A minibinder modeled against a bacterial luciferase family protein

The starting design, a minibinder of 66 residues, lay against a bacterial luciferase family protein, with one strand paired to a target strand and a helix packed alongside.

Target sequence: MEMTTHHGFQTMFHEGRLTLGIFAPIEAYEGSIPTMRDHLARIWRAERLGFAALWVRDVPLYDPSFGDVGQIYDPWVYLGYVARHTRRIALATGSIVLPLRHPLHVAKAAASIDQLSSGRLVLGVASGDRAVEFPAFGLSPEGRGDRFRDSFNLLHRVWKESFPEIDSPFGLLHQVDLLPKQLQAPCRFS

Starting binder sequence: PRVIPVEELLARVEREAPALRGGSAVSAEEPDAALRDLRRLRRMLEELRDMAGDDFQVVVVDPDDA

Co-folded model of the target and the binder:
């Protein structure tokens, strides 16, 4: 059943055909709180219309000078909410800013959403292009490429290996395991 | 994947299938399957526009670009 449990990836990348997705409308363009007007009905209609994926952005902080909307729900919290209310549509991130978080938190959240959605998560990750966010999270934008690569490698190891022995810039894994594992771990790079 | 405004994508669909603009002169060759796909895509985009206006952004996933 390995290939049949990868529903999200198969839905999005179906046999040489273009597919259409939508970004979930979870932003506020007026005020600070997304209104979510008729949200589930609109998502269900998009699913029935045959959109292949519901895309979620990762915008941790509002930066009025950057040009996109930062009044938006957290991607992991929203994905947990919407996974419960959808059946077939792939749940995609475009994209999680990988260096801004400890990679074990990303690995746990991604595996959890994938299991809760029965294999619909398609994880997109990026190194981040909003330099202002790095100091806010106690990080420097310098070296984010190395942090991205190191994080990416750690994700793959903790998803594949049982009780991995890892000494990384993020810490030591010894005699512990990250569970659950993903049903599928398709990662995409921007 | 590319993010494209709904109106731009609708315009592209209409350019690719002239039969969608008015009279139907589609020949009996294998264009039936391709035309059905384009009609489906147009209906999807029109329904999205009517439902959401500018609230939704469309993402195009080309399997060759993955």
């Amino acid at each position: 059943m390995e290939m049949t449990t990868h529903h999200g990836f198969q839905t999005m990348f179906h046999e040489g055909r273009l597919t259409l997705g939508i970004f979930a409308p979870i932003e506020a363009y007026e005020g600070s709180i997304p209104t979510m007007r008729d949200h589930l009905a609109r998502i269900w209609r998009a699913e029935r219309l045959g959109f292949a994926a519901l895309w979620v952005r990762d915008v941790p902080l509002y930066d009025p000078s950057f040009g996109d909307v930062g009044q938006i729900y957290d991607p992991w919290v929203y994905l947990g909410y919407v996974a419960r209310h959808t059946r077939r549509i792939a749940l995609a991130t475009g994209s999680i800013v990988l260096p801004l978080r400890h990679p074990l938190h990303v690995a746990k959240a991604a595996a959890s959403i994938d299991q809760l959605s029965s294999g619909r998560l398609v994880l997109g990750v990026a190194s981040g292009d909003r330099a202002v966010e790095f100091p806010a999270f106690g990080l420097s934008p310098e070296g984010r490429g190395d942090r991205f690569r190191d994080s990416f490698n750690l994700l793959h190891r903790v998803w594949k290996e049982s009780f991995p022995e890892i000494d990384s810039p993020f810490g030591l894994l010894h005699q512990v395991d990250l569970l659950p594992k993903q049903l599928q771990a398709p990662c995409r790079f921007s | 994947p590319r993010v494209i405004p709904v109106e731009e994508l609708l315009a592209r669909v209409e350019r690719e299938a002239p039969a969608l603009r008015g009279g139907s002169a589609v020949s009996a060759e294998e264009p039936d399957a391709a035309l059905r796909d384009l009609r489906r895509l147009r209906r999807m985009l029109e329904e999205l526009r009517d439902m959401a206006g500018d609230d939704f952004q469309v993402v195009v996933v080309d399997p060759d670009d993955a």

The binder's second strand made backbone hydrogen bonds to target Thr19, Gly21 and Phe23. Its second helix covered target Leu20, Ile22, Leu49 and Phe51, with salt bridges around the rim. All structures here were computed, so every effect on binding is a prediction, not a measurement.

The first mutant was p.Met44Gln/p.Phe56Tyr. Binder Met44, in the second helix, had packed on target Leu49, Gly50 and Phe51, and loop residue Phe56 on target Ile22, Pro25 and Arg42. Predicted binding improved greatly over the start. In a shifted pose, Gln44 hydrogen-bonded to the target backbone at Leu49 and Gly50, and Tyr56 at Phe23. Each edit probably supplied a partner for exposed backbone, though their shares could not be separated. This mutant became the baseline, the design on which further edits were made.

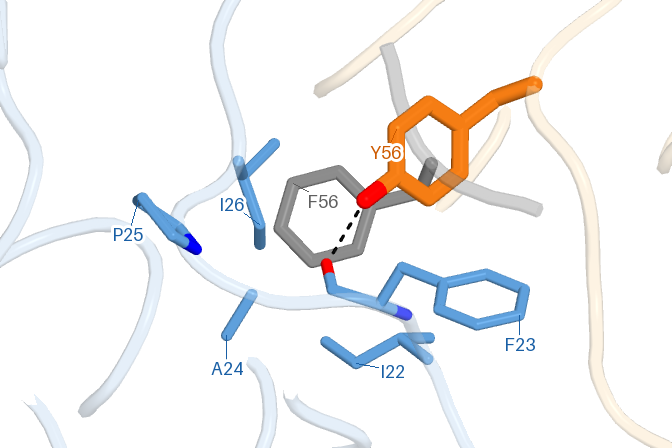
The p.Phe56Tyr edit near target Ile22, Phe23 and Ile26, with the old binder laid onto the new pose, the old side chain gray, the new one orange and target residues blue. Throughout, dashed lines are the polar contacts of just the one model drawn; the discussion ignores those that don't recur across predictions.

In p.Met51Tyr/p.Tyr56Met, binder Met51 had rested on target Arg42 and Arg45, while Tyr56 had bonded to the backbone of target Phe23. Per the model, binding fell far below the baseline. No reliable pose emerged. Methionine lacks the hydroxyl for that bond, and a rigid ring may have fitted poorly against the arginines.

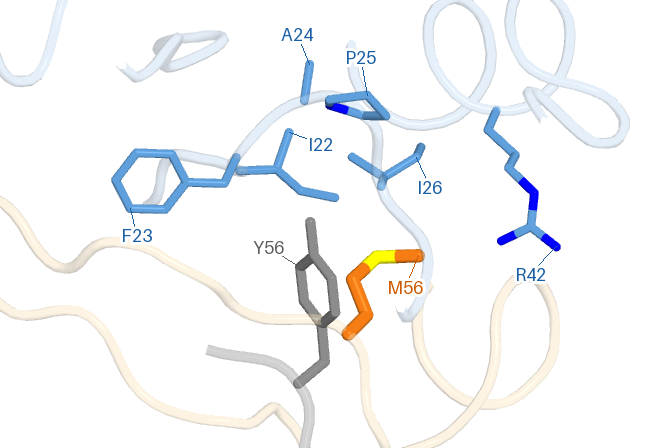
The p.Tyr56Met edit near target Phe23, Pro25 and Ile26.

The mutant p.Val3Ile/p.Leu45Arg altered binder Val3, a first-strand residue on target Phe23, and helical Leu45, on target Leu20. Predicted binding was much weaker. The pose moved, and Ile3 still met target Phe23, but the new arginine only grazed target Leu20 and Phe51. Placing a charge against this nonpolar patch was the likelier cost.

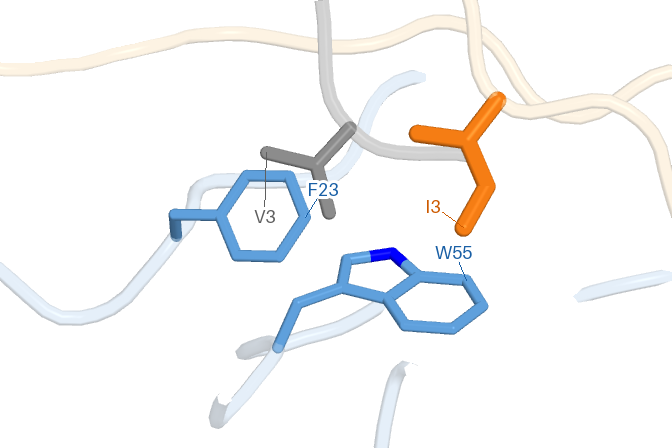
The p.Val3Ile edit by target Phe23 and Trp55, with the old binder laid onto the new pose.

With p.Gln57Ser/p.Val60Met, both edits fell in the binder's second strand, where Gln57 had brushed target Phe23 and Val60 had packed on target Leu18 and Leu20. Modeled binding deteriorated sharply. Ser57 gained a backbone hydrogen bond to target Phe23 and Met60 kept both leucine contacts, while binder Val59 lost its packing on target Gly21. These modest changes did not explain so large a fall.

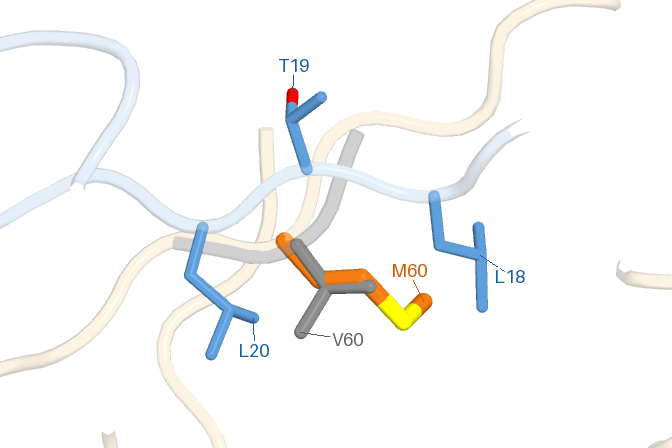
The p.Val60Met edit beside target Leu18, Thr19 and Leu20.

In p.Val3Thr/p.Leu48Thr, binder Val3 had touched target Phe23, and helical Leu48 had spanned target Ile22 and Phe51. By the model, binding moved steeply downward. Thr3 kept its contact, but Thr48 reached only target Phe51, and the pose shifted, breaking binder Tyr56's hydrogen bond. A short, polar side chain probably underfilled leucine's place.

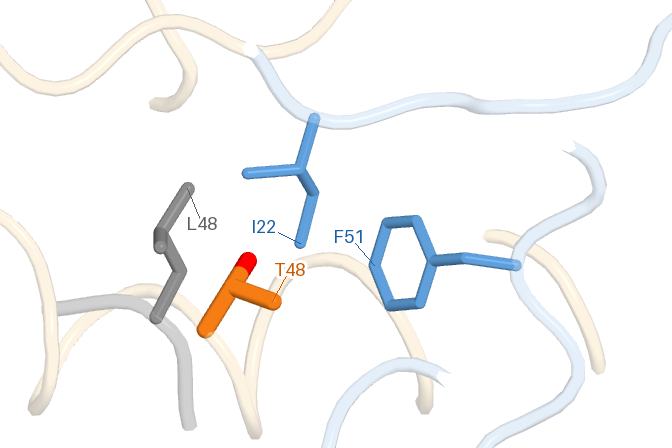
The p.Leu48Thr edit near target Ile22 and Phe51.

The mutant p.Val3Thr/p.Val58His paired the same edit over target Phe23 with one at binder Val58, which had packed on target Leu20. Computed binding was far weaker than the baseline's. His58 found no lasting contact, and binder Val60 took over Val59's pairing with target Gly21. The strand had apparently slipped out of register, perhaps because histidine did not fit the valine's space.

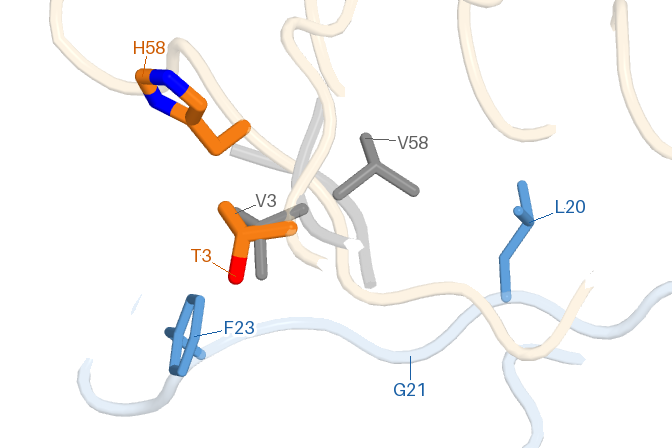
The p.Val3Thr/p.Val58His edits with target Leu20, Gly21 and Phe23.

In p.Pro5Thr/p.Val61His, binder Pro5 had made no steady target contact, while strand residue Val61 had touched target Phe13 and paired with the backbone of target Thr19. Predicted binding improved over the baseline. His61 kept those contacts, added packing on target Met12, Leu20 and Trp55, and hydrogen-bonded to target Thr19 and Trp55. A ring that can both pack and hydrogen-bond seemed to suit this partly polar site. Thr5 stayed off the target, making histidine the likelier contributor. Both edits entered the baseline.

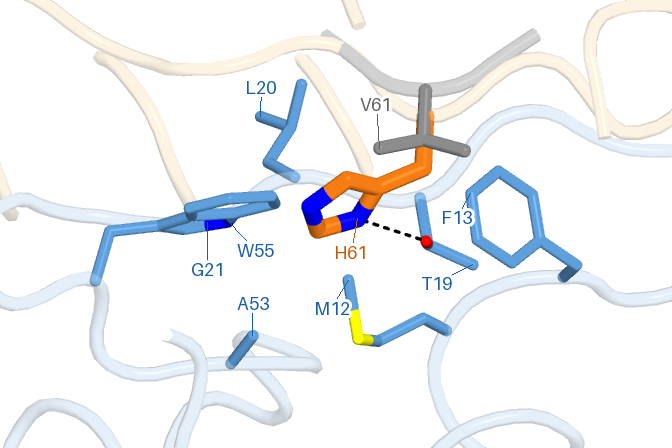
The p.Val61His edit among target Met12, Phe13, Thr19 and Trp55.

The mutant p.His61Asn/p.Asp62Ser/p.Ala66Arg replaced that histidine and two residues of the binder's tail, Asp62 on target Leu18 and Ala66 on target Phe9 and Phe13. Per the model, binding dropped a long way. Asn61 kept the hydrogen bonds and even added some, but no longer packed on target Phe13 or Trp55. Ser62 made only glancing contact, and Arg66 none that lasted. Hydrogen bonds apparently could not make up for the lost packing.

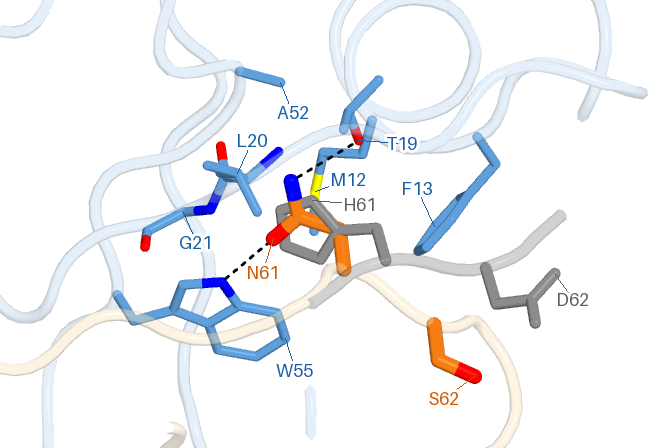
The p.His61Asn/p.Asp62Ser edits near target Phe13, Thr19 and Trp55.

In p.Gln44Glu/p.Val59Leu, binder Gln44 had bonded to the target backbone at Leu49 and Gly50, and strand residue Val59 had lain on target Gly21, Phe23 and Trp55. Expected binding was much weaker. The model settled on no convincing arrangement. Charged glutamate cannot donate hydrogen bonds to backbone carbonyls, and leucine may have crowded the paired strands.

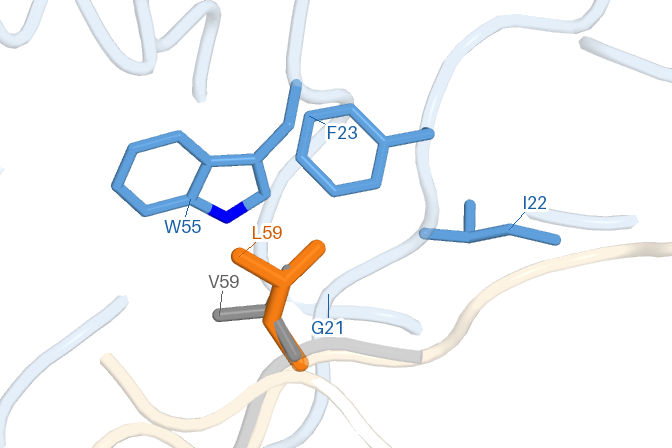
The p.Val59Leu edit by target Gly21, Phe23 and Trp55.

The mutant p.Leu45Phe/p.Met51Gln/p.Pro63Thr changed binder Leu45, on target Leu20, Met51, on target Arg42 and Arg45, and tail residue Pro63, on target His14 and Arg17. Predicted binding deteriorated severely. Without a dependable pose, no single cause could be identified. Extra bulk, added polarity or a floppier tail could each have contributed.

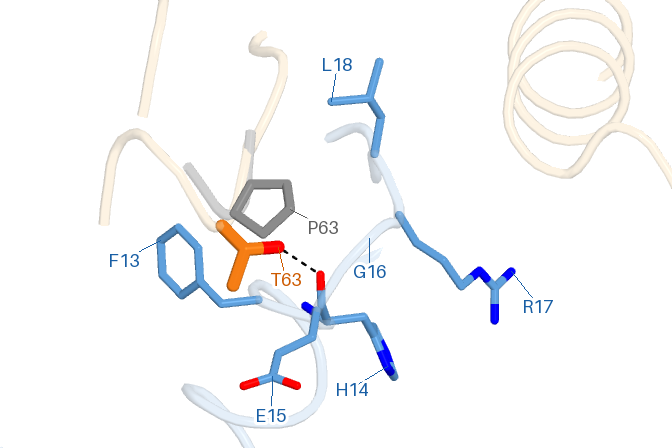
The p.Pro63Thr edit beside the target loop containing His14 and Arg17.

In p.His61Arg/p.Pro63Met, binder His61 had nestled among target Met12, Phe13, Thr19 and Trp55, with Pro63 against target His14 and Arg17. In the model, binding moved far downward. The pose shifted, Arg61 traded the histidine's contacts for a position near target Arg188, and Met63 came away from the target. An emptied site and repulsion between like charges were plausible causes.

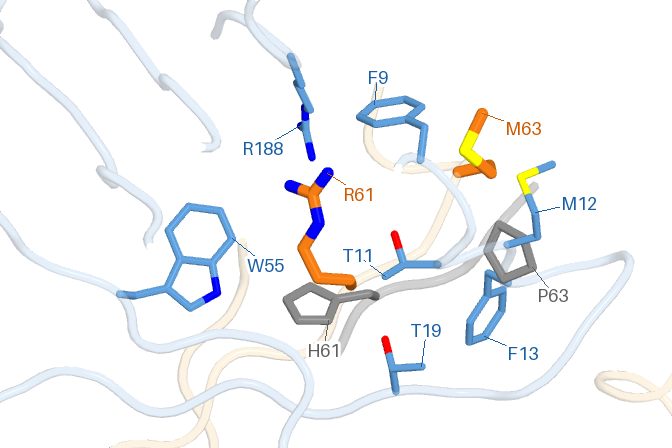
The p.His61Arg/p.Pro63Met edits with target Phe13, Trp55 and Arg188.

The mutant p.Asp37Asn/p.Gln44Asn changed the binder's second helix, where Asp37 had skimmed target Gly16 and Arg17 and Gln44 had bonded to the target backbone at Leu49 and Gly50. Predicted binding was far weaker. No trustworthy pose was found. Asparagine has glutamine's amide on a shorter arm, so Asn44 may have fallen short of its partners.

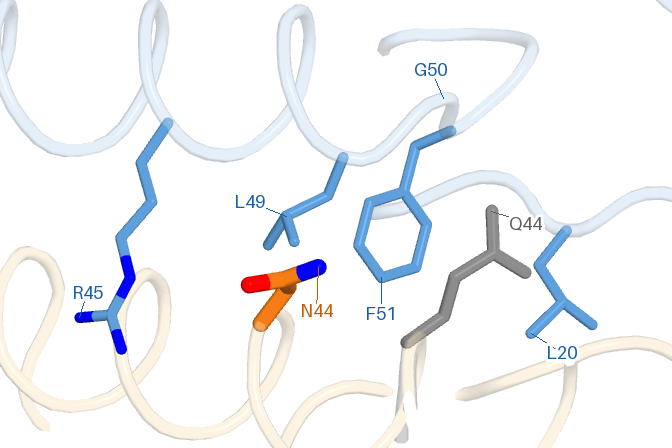
The p.Gln44Asn edit near target Leu49, Gly50 and Phe51, with the mutant laid onto the earlier design's pose.

In p.Leu9Tyr/p.Val58Leu, binder Leu9, in the first helix, had lightly touched target Leu20, and Val58 had just reached target Gly21. Modeled binding deteriorated markedly. Leu58 packed on target Ile22, but Tyr9 held no contact, and binder Pro1 and Val3 changed partners. The larger side chains may have disturbed the binder's own packing.

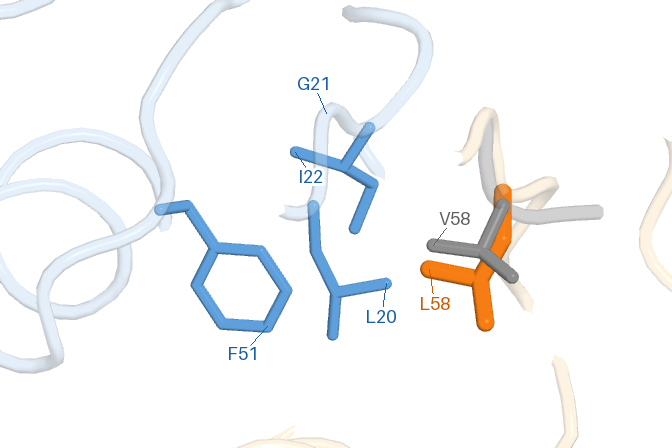
The p.Val58Leu edit near target Leu20, Gly21 and Ile22.

The mutant p.Val58Glu/p.Val59Glu altered neighboring binder valines, the first just touching target Gly21 and the second covering target Gly21, Phe23 and Trp55. Per the model, binding sank well below the baseline. The pose could not be assigned with confidence. Burying two carboxylates at a nonpolar surface was probably costly, and glutamate favors strands less than valine does.

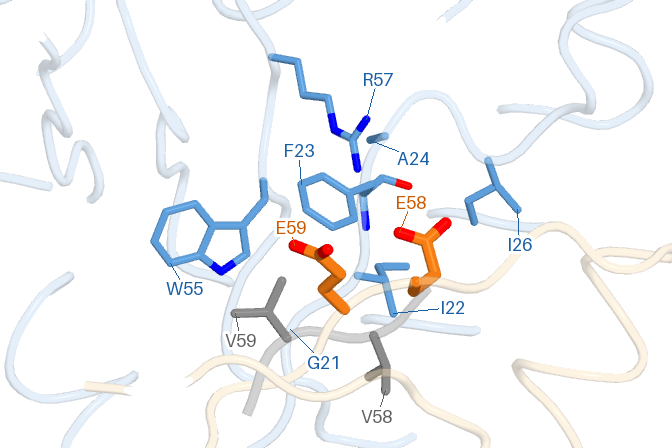
The p.Val58Glu/p.Val59Glu edits near target Gly21, Phe23 and Trp55, with the mutant laid onto the earlier design's pose.

In p.Leu48Tyr/p.Asp50Phe, binder Leu48 had packed on target Ile22 and Phe51, and Asp50, on the same helix, had formed a salt bridge with target Arg45. Computed binding was much weaker. Tyr48 touched more of the target and bonded to the backbone of target Arg42, yet Phe50 made no steady contact and binder Tyr56 lost its hydrogen bond. The forfeited salt bridge, crowding by the new tyrosine, or both may have outweighed the added contacts.

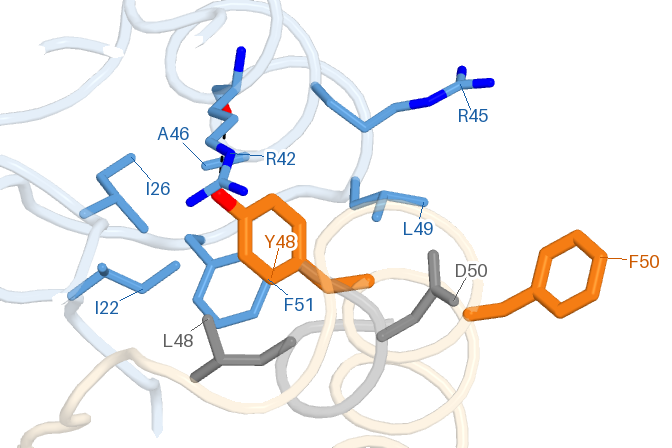
The p.Leu48Tyr/p.Asp50Phe edits with target Ile22, Arg42, Arg45 and Phe51.

The mutant p.Asp37Asn/p.Ala52Val/p.Gln57Glu changed binder Asp37, which had grazed target Gly16 and Arg17, helical Ala52, which had grazed target Ile26, and Gln57, which had lain on target Phe23 and hydrogen-bonded to target Arg57. Predicted binding improved over the baseline. Asn37 bonded to the backbone of target Leu18, Val52 packed on target Ile26, and Glu57 formed a salt bridge with target Arg57. Any of these could have helped, and all were kept. That Asn37 was tolerated here suggested that p.Gln44Asn had caused the earlier loss.

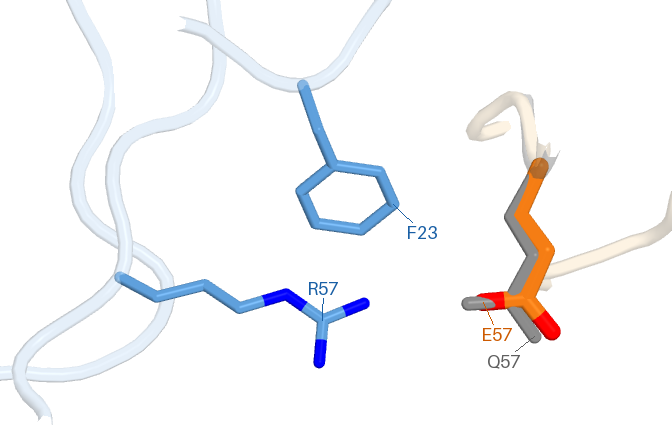
The p.Gln57Glu edit beside target Phe23 and Arg57.

This mutant was the best overall, with a confidently modeled interface and predicted binding far above the start. It carried p.Pro5Thr/p.Asp37Asn/p.Met44Gln/p.Ala52Val/p.Phe56Tyr/p.Gln57Glu/p.Val61His.

Final binder sequence: PRVITVEELLARVEREAPALRGGSAVSAEEPDAALRNLRRLRRQLEELRDMVGDDYEVVVHDPDDA

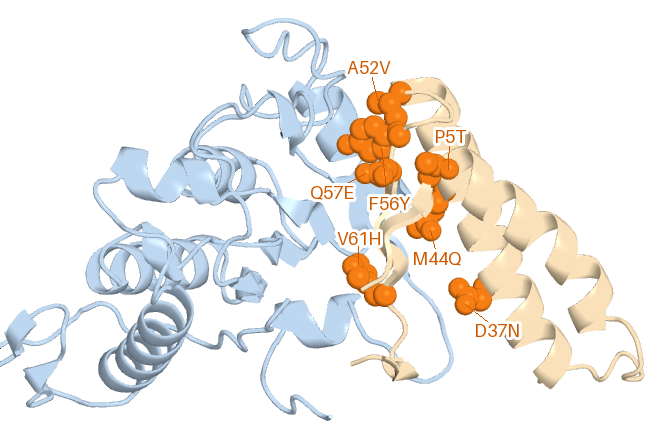
The final complex, with the target pale blue, the binder pale orange and side chains differing from the start as orange spheres.

The predictions favored a snug nonpolar center, with binder valines 58 to 60 along the target strand and leucines 45 and 48 over target Leu20, Ile22 and Phe51. Around it, they favored side chains with the reach and chemistry to hydrogen-bond: binder Gln44 and Tyr56 to exposed target backbone, and His61 to target Thr19 and Trp55, with its ring packed on target Phe13. At the rim, the best design set acidic residues at binder positions 47 and 57 against target Arg45 and Arg57, Asn37 against the backbone of target Leu18, and Val52 against target Ile26.

Because edits always came in groups, these preferences remained inferences. The predictions disfavored charge or extra bulk in the center, a shortened or acidic side chain at binder position 44, and either a smaller amide or a positive charge in place of binder His61.